Student: Which surface of the target does this minibinder cover? The target is a 4'-phosphopantetheinyl transferase family protein from Clavibacter michiganensis.

Target sequence: MLRRRRPRLASALRVGARPRRRRAADAPGSSPVAIPKGRGGDPVWPRGVVGSLTHCAGYRAAVVAGIDALRTIGIDAEPHAPLPREARDIVGLAGELHPHPPLGAGVHADCVLFSAKESVGKAHFARYREWLGFADLHVTLHPDGAFTARRSAPGPIPFPAYRGGWCVTEGLVLTCAWLAVPRIPSAVARPA

Starting binder, 83 residues: MVAVDLDDSEVAAIAVGVFDDGDRQPLVAYIDEDGRFRVEPRPVDYDEVPDDVPDDADVAEIIRTPDGDVNVYYIDGDDVDWR

Modelled complex:
Amino acid sequence: MLRRRRPRLASALRVGARPRRRRAADAPGSSPVAIPKGRGGDPVWPRGVVGSLTHCAGYRAAVVAGIDALRTIGIDAEPHAPLPREARDIVGLAGELHPHPPLGAGVHADCVLFSAKESVGKAHFARYREWLGFADLHVTLHPDGAFTARRSAPGPIPFPAYRGGWCVTEGLVLTCAWLAVPRIPSAVARPA
Amino acid sequence: MVAVDLDDSEVAAIAVGVFDDGDRQPLVAYIDEDGRFRVEPRPVDYDEVPDDVPDDADVAEIIRTPDGDVNVYYIDGDDVDWR
Repeated sequence: MLRRRRPRLASALRVGARPRRRRAADAPGSSPVAIPKGRGGDPVWPRGVVGSLTHCAGYRAAVVAGIDALRTIGIDAEPHAPLPREARDIVGLAGELHPHPPLGAGVHADCVLFSAKESVGKAHFARYREWLGFADLHVTLHPDGAFTARRSAPGPIPFPAYRGGWCVTEGLVLTCAWLAVPRIPSAVARPA
Repeated sequence: MVAVDLDDSEVAAIAVGVFDDGDRQPLVAYIDEDGRFRVEPRPVDYDEVPDDVPDDADVAEIIRTPDGDVNVYYIDGDDVDWR
């Protein structure tokens, strides 16, 4: 009790494989795993784990997932406030903020868009080692808390189908972007 | 301790975020089985941090399952460099 630590860390998680089995009965008492910073400043996750870190004034978070569920993931937190005009001009491409997306009363769409592009950029860099700037991404924000992203100019290689989500809470914008591992559905439908 | 009671459903990812202001509850975020991003405040109990984690480290903890699986991750003294 004398050593109560201040909350400083984000979680790790259990990503759902099923069953039971077989427990990792040999895992109890495994030593904690440090997440070091790599040469590019990005974290180095353990094998089989993907993740992302974020920090803004007074808030820190981490997301983790198993690589069998998600190929990559990015998270971003921002203070929820309108962007300065100069930043808004850099972040928003034609069609992203004009017409304004209807995200709800008091929601600053420019802030949400900024954070969404940060999340996609981080997820993309972690997997592909390609840095995407704000002008490289076109993000579509939805009122239900989802977003999608595409490369703003088509290229010779198909752009990954990022999915994302956004939330405004506790004076923050929180966004997350990811690539899921595809599942192959049962082929019960009849061909035409 | 952050407890997100997720059954065998396909939860793809969980994030935990903490405030420097210890009076506010951590935020747990996850991608649910329908692929939606959800965020909920949840209490965290730090009494069970393993002794070999540095005192100034940020600590992550995987949800303890009925099978007893616990993974502990930590960030050793680093600031998060990318915003």

Tutor: It covers several strands and their neighboring loops, pairing backbone to backbone with the target and laying hydrophobic side chains across it. All structures and binding effects discussed here are computed predictions, and none is measured.

Student: Each mutant is compared with its parent, the best design so far. How does F19R+R24M+D34E+D55E fare?

Tutor: It ranks worse. Binder F19 lies against target Y59, E170 and L172, whereas arginine loses L172. Binder positions 24 and 55 also give up salt bridges to target E170 and R3, respectively. Any of these losses could contribute.

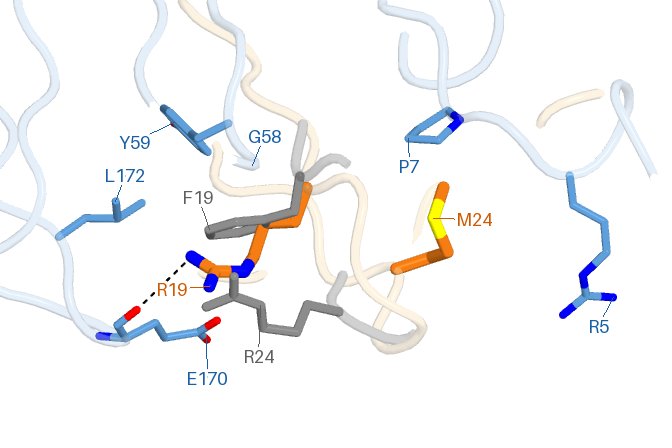
F19R and R24M are shown near target P7, Y59, E170 and L172, with old side chains gray, new ones orange and target residues blue. Only one of the repeated predictions is pictured each time, with dashes for its possible hydrogen bonds; the discussion ignores those that don't recur across predictions.

Student: What about A12P+R83F?

Tutor: It ranks about the same, so the parent stays. The new phenylalanine nestles against target G41, D42, K122 and W131, while proline loses alanine's packing with target L70. The effects may offset each other.

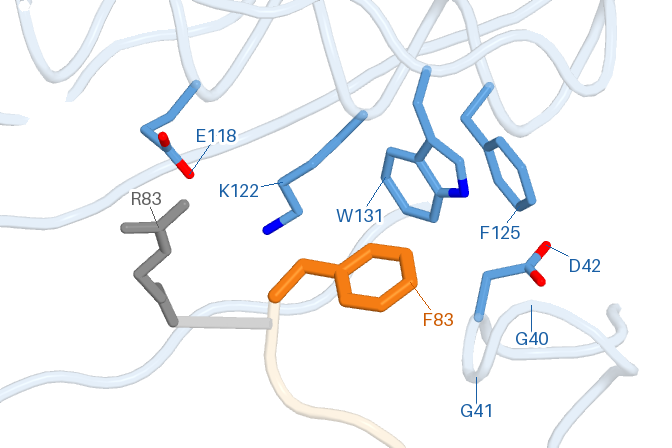
R83F is shown with target G41, D42, K122 and W131.

Student: And G22E+D58T?

Tutor: The ranking hardly moves. Binder position 58 trades a salt bridge with target R60 for contact with target L9, and binder E22 reaches target P7. Neither mutation is kept.

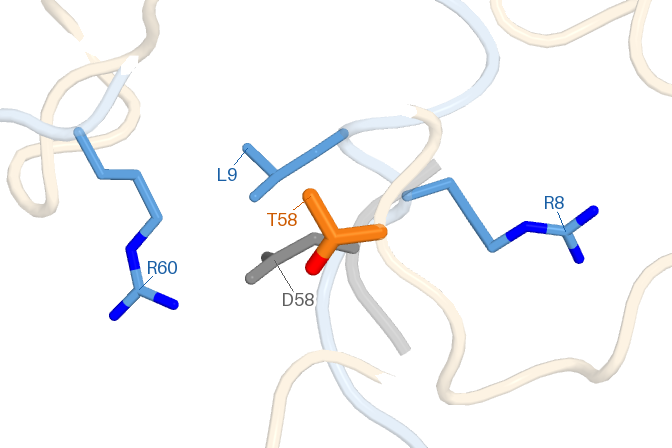
D58T appears beside target R8, L9 and R60.

Student: What does P43D do alone?

Tutor: It ranks level with the parent and is set aside. The binder shifts, but neither residue at this loop position makes lasting contact with the target.

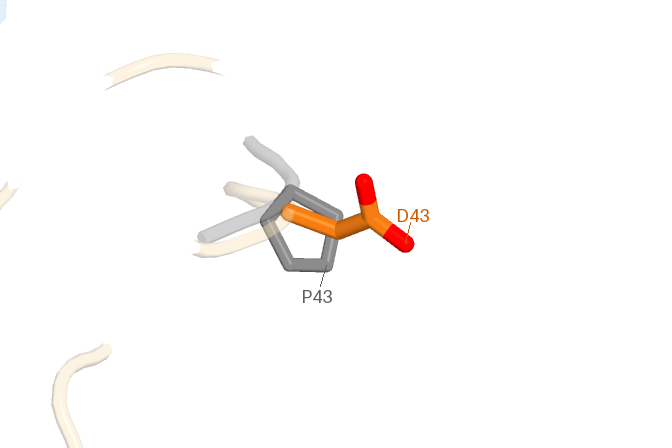
P43D is shown with no target residue close enough to draw.

Student: How does D20Q+F37T compare?

Tutor: This mutant ranks worse. Binder F37 spreads across a largely hydrophobic patch that includes target L174, C176 and W178, which the small threonine scarcely reaches. Binder Q20 keeps the backbone bond to target G58 but loses the salt bridge to target R60. Lost aromatic packing is a plausible cause, though it is not isolated.

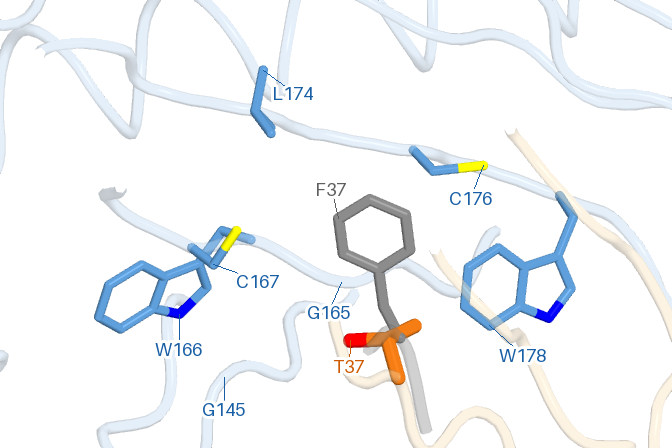
F37T faces target G165, W166, L174, C176 and W178.

Student: What happens with E10G+I62A?

Tutor: The rank is essentially unchanged, and the parent stands. Binder E10 loses its salt bridge to target R183, and binder I62 its contact with target A12, suggesting that neither is essential here.

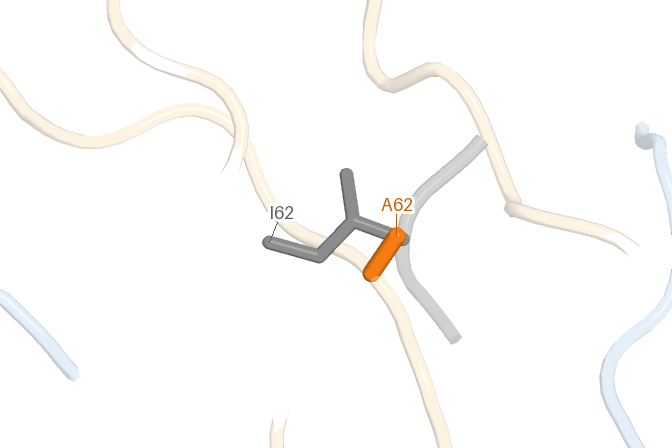
I62A is shown with the old binder laid onto the new pose and no target residue near enough to draw.

Student: And E61I?

Tutor: It ranks better and becomes the parent. The glutamate on this binder strand only grazes target S11, but in the shifted pose isoleucine rests against target W45 and V64. Binder I75 also gains contact with target I35 and W45. A nonpolar side chain probably suits this hydrophobic cluster, where burying a charge would be costly.

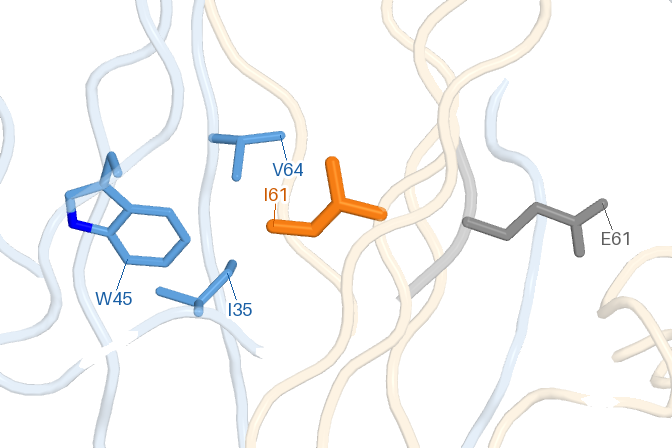
E61I is shown with target I35, W45 and V64, the old binder laid onto the new pose.

Student: Where does L6I+P41H+E48D+Y73F land?

Tutor: It ranks better, and all four mutations carry forward. Binder H41 hydrogen-bonds to target E170, which proline's side chain cannot do, and binder D48 forms a backbone bond with target A25. Binder I6 adds target A65 to its contact with V64, while binder F73 keeps tyrosine's partners, target V33, I35 and P46. The new bonds may help, but no single mutation can take the credit.

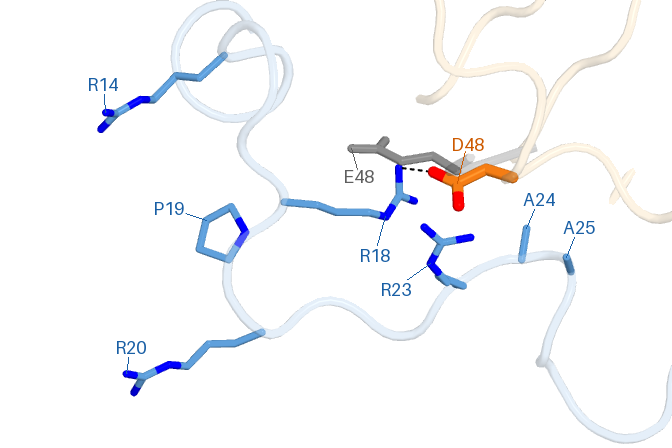
E48D is shown near target R23, A24 and A25.

Student: What comes of E10Y+A12Y?

Tutor: That pair ranks worse. Both parent residues have little target contact. Binder Y12 now meets target L70, and binder Y10 brushes target L13 and R14, but the pose moves: binder V2 loses target R60, and binder V4 loses target A62 and V64. Bulk in this loop may dislodge the binder's first strand.

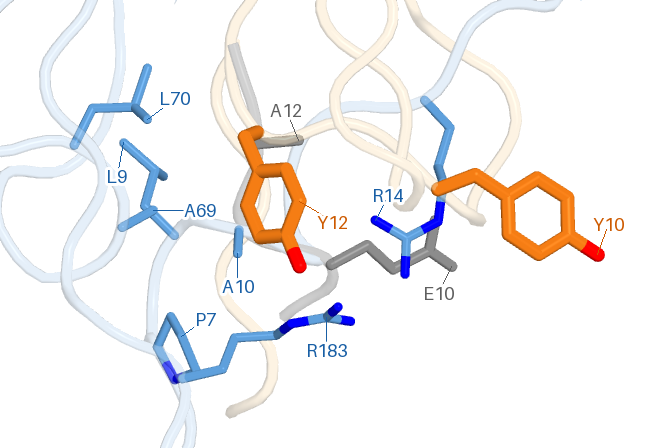
A12Y and E10Y appear with target R14, A69, L70 and R183.

Student: How about E33D+H41W?

Tutor: It ranks far worse. Tryptophan replaces the histidine that bonds to target E170, while binder E33 has no stable contact to lose. That casts suspicion on position 41, but the mutant cannot be placed reliably, so its contacts offer no explanation.

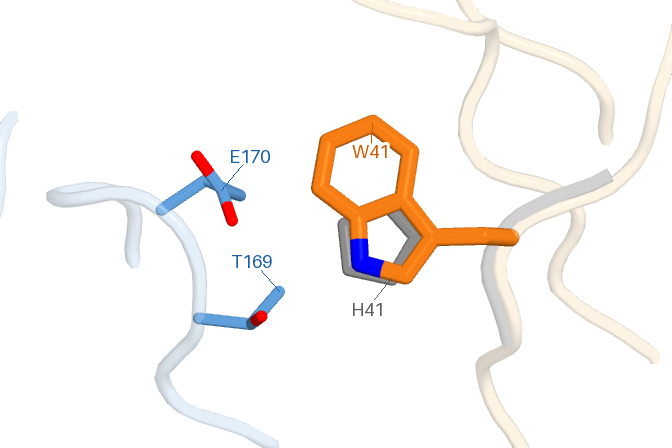
H41W is shown with target T169 and E170.

Student: And D7F+G17Y+R42S+W82N?

Tutor: This one also ranks much worse. Binder D7 loses its salt bridge to target R21, binder R42 its contact with target L13, and binder W82 its packing against target L53. Tyrosine at binder position 17 gains nothing over glycine. The losses may add up.

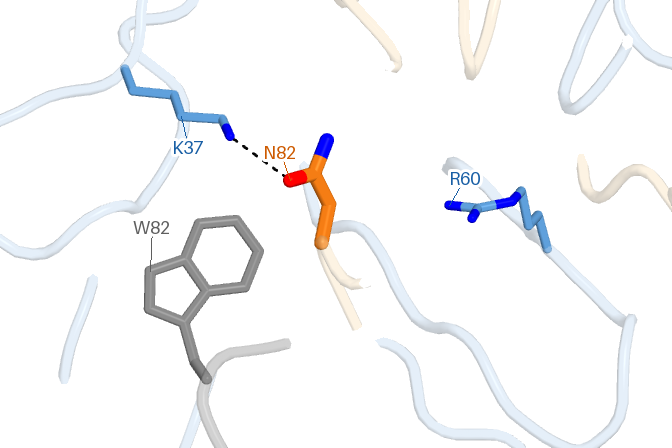
W82N is shown with target K37 and R60, the old binder laid onto the new pose.

Student: What does A12P+P43D give?

Tutor: It ranks better and is the new parent. Like alanine, binder P12 only skims the target around A65 and G66, and binder D43 has no steady partner, so contacts do not explain the gain. Proline may favor a useful loop shape. Both mutations appear in mutants that tie with the starting design, so their pairing or the newer parent may matter.

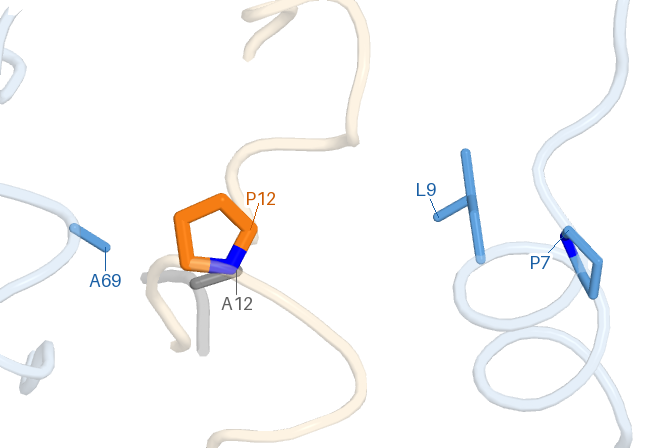
A12P is shown near target P7, L9 and A69.

Student: How does R24K do?

Tutor: It ranks about even, and arginine stays. Binder R24 makes a salt bridge to target E170 and a hydrogen bond to its backbone, whereas lysine hardly reaches it. Those bonds seem dispensable in this parent.

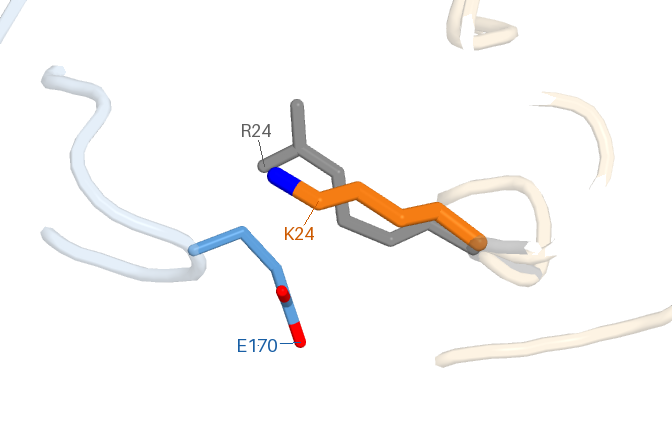
R24K appears beside target E170.

Student: What about D20T+D48Q+P50M+F73I?

Tutor: The mutant ranks far worse. Binder position 73 leaves target V33, I35 and P46 for target V15. Binder positions 48 and 50 let go of the target loop around A24, and the binder's first strand loses contacts, though binder T20 keeps its backbone bond to target G58. Both the ring and the loop contacts may help hold the pose.

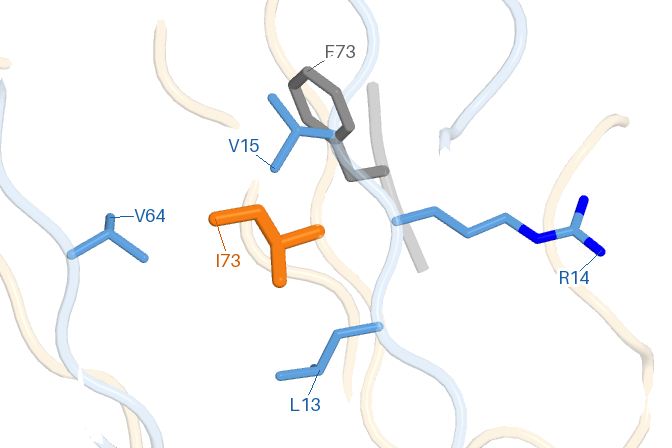
F73I is shown with target L13, R14, V15 and V64, the old binder laid onto the new pose.

Student: And P12V?

Tutor: On its own, it ranks far worse. Valine sits more firmly against target A69 than proline does, yet the binder shifts and its V2 and V4 lose target R60, A62 and V64. This suggests that loop shape matters more here than local contact.

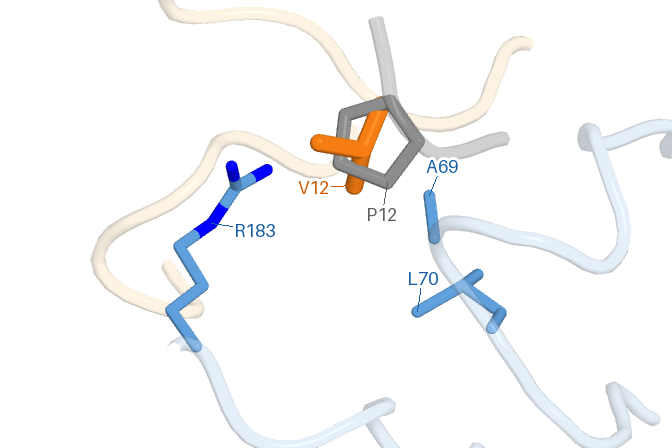
P12V is shown with target A69, L70 and R183.

Student: How does F19Y+E33R+H41P+I61D turn out?

Tutor: It ranks much worse than the parent. Binder positions 19 and 41 both lose target E170, and binder D61 keeps target V64 but loses W45. Binder position 33 still has no steady partner. A charge beside the hydrophobic cluster is probably unfavorable, consistent with E61I, but its share is uncertain.

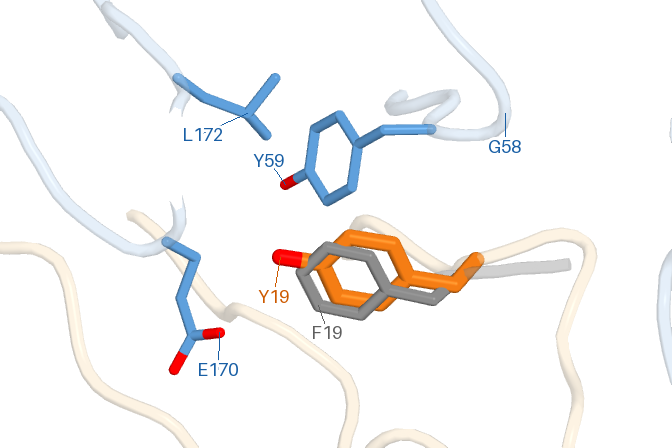
F19Y is shown with target Y59, E170 and L172, the old binder laid onto the new pose.

Student: What happens with P12W+R64E?

Tutor: It ranks far worse. Tryptophan reaches target L70 and A180, but binder V2 and V4 again lose their contacts. Binder position 64 also loses its packing with target R21 and its bond to the backbone of target R22, although glutamate removes a close approach of like charges. Either mutation could be responsible.

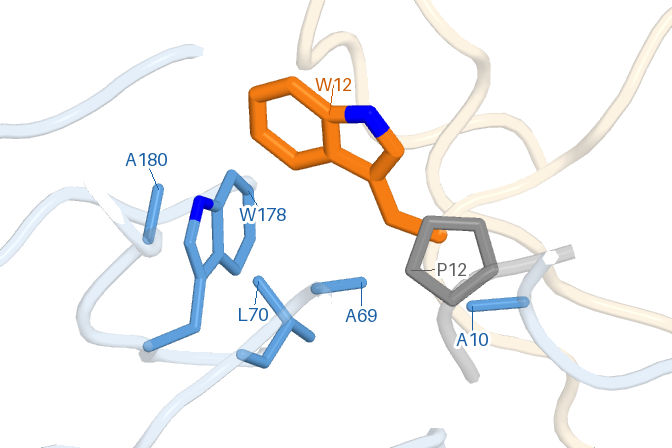
P12W appears with target A69, L70, W178 and A180.

Student: Which design is best overall?

Tutor: The one carrying L6I+A12P+P41H+P43D+E48D+E61I+Y73F. It ranks far better than the start, and its interface is predicted with confidence.

Its sequence: MVAVDIDDSEVPAIAVGVFDDGDRQPLVAYIDEDGRFRVEHRDVDYDDVPDDVPDDADVAIIIRTPDGDVNVFYIDGDDVDWR

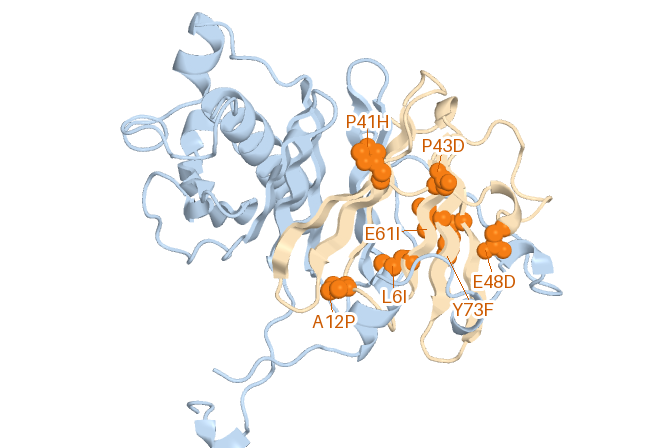
The whole final complex is shown with the target pale blue, the binder pale orange and side chains that differ from the start as orange spheres.

Student: So what does this target want from a binder?

Tutor: The predictions favor backbone pairing supported by hydrophobic side chains. Binder I14, V16 and V18 pair with target V64, A62 and R60, while binder V72 and Y74 pair with target V33 and I35. The clearest side-chain gain is nonpolar isoleucine at binder position 61, against target W45 and V64.

Evidence from combined mutations also favors aromatic rings: binder F19 on target Y59 and L172, binder F37 on target C176 and W178, binder F73 on target V33, I35 and P46, and binder W82 on target L53. With the same caution, it favors hydrogen bonds from binder H41 to target E170 and from binder D48 to the target loop at A24 and A25.

At binder position 12, the predictions favor proline and tolerate alanine. Mutants with valine, tyrosine or tryptophan there all lose the target contacts of binder V2 and V4. The predictions therefore favor avoiding branched or bulky residues at 12, a negative charge at 61, and the removal of those aromatic rings.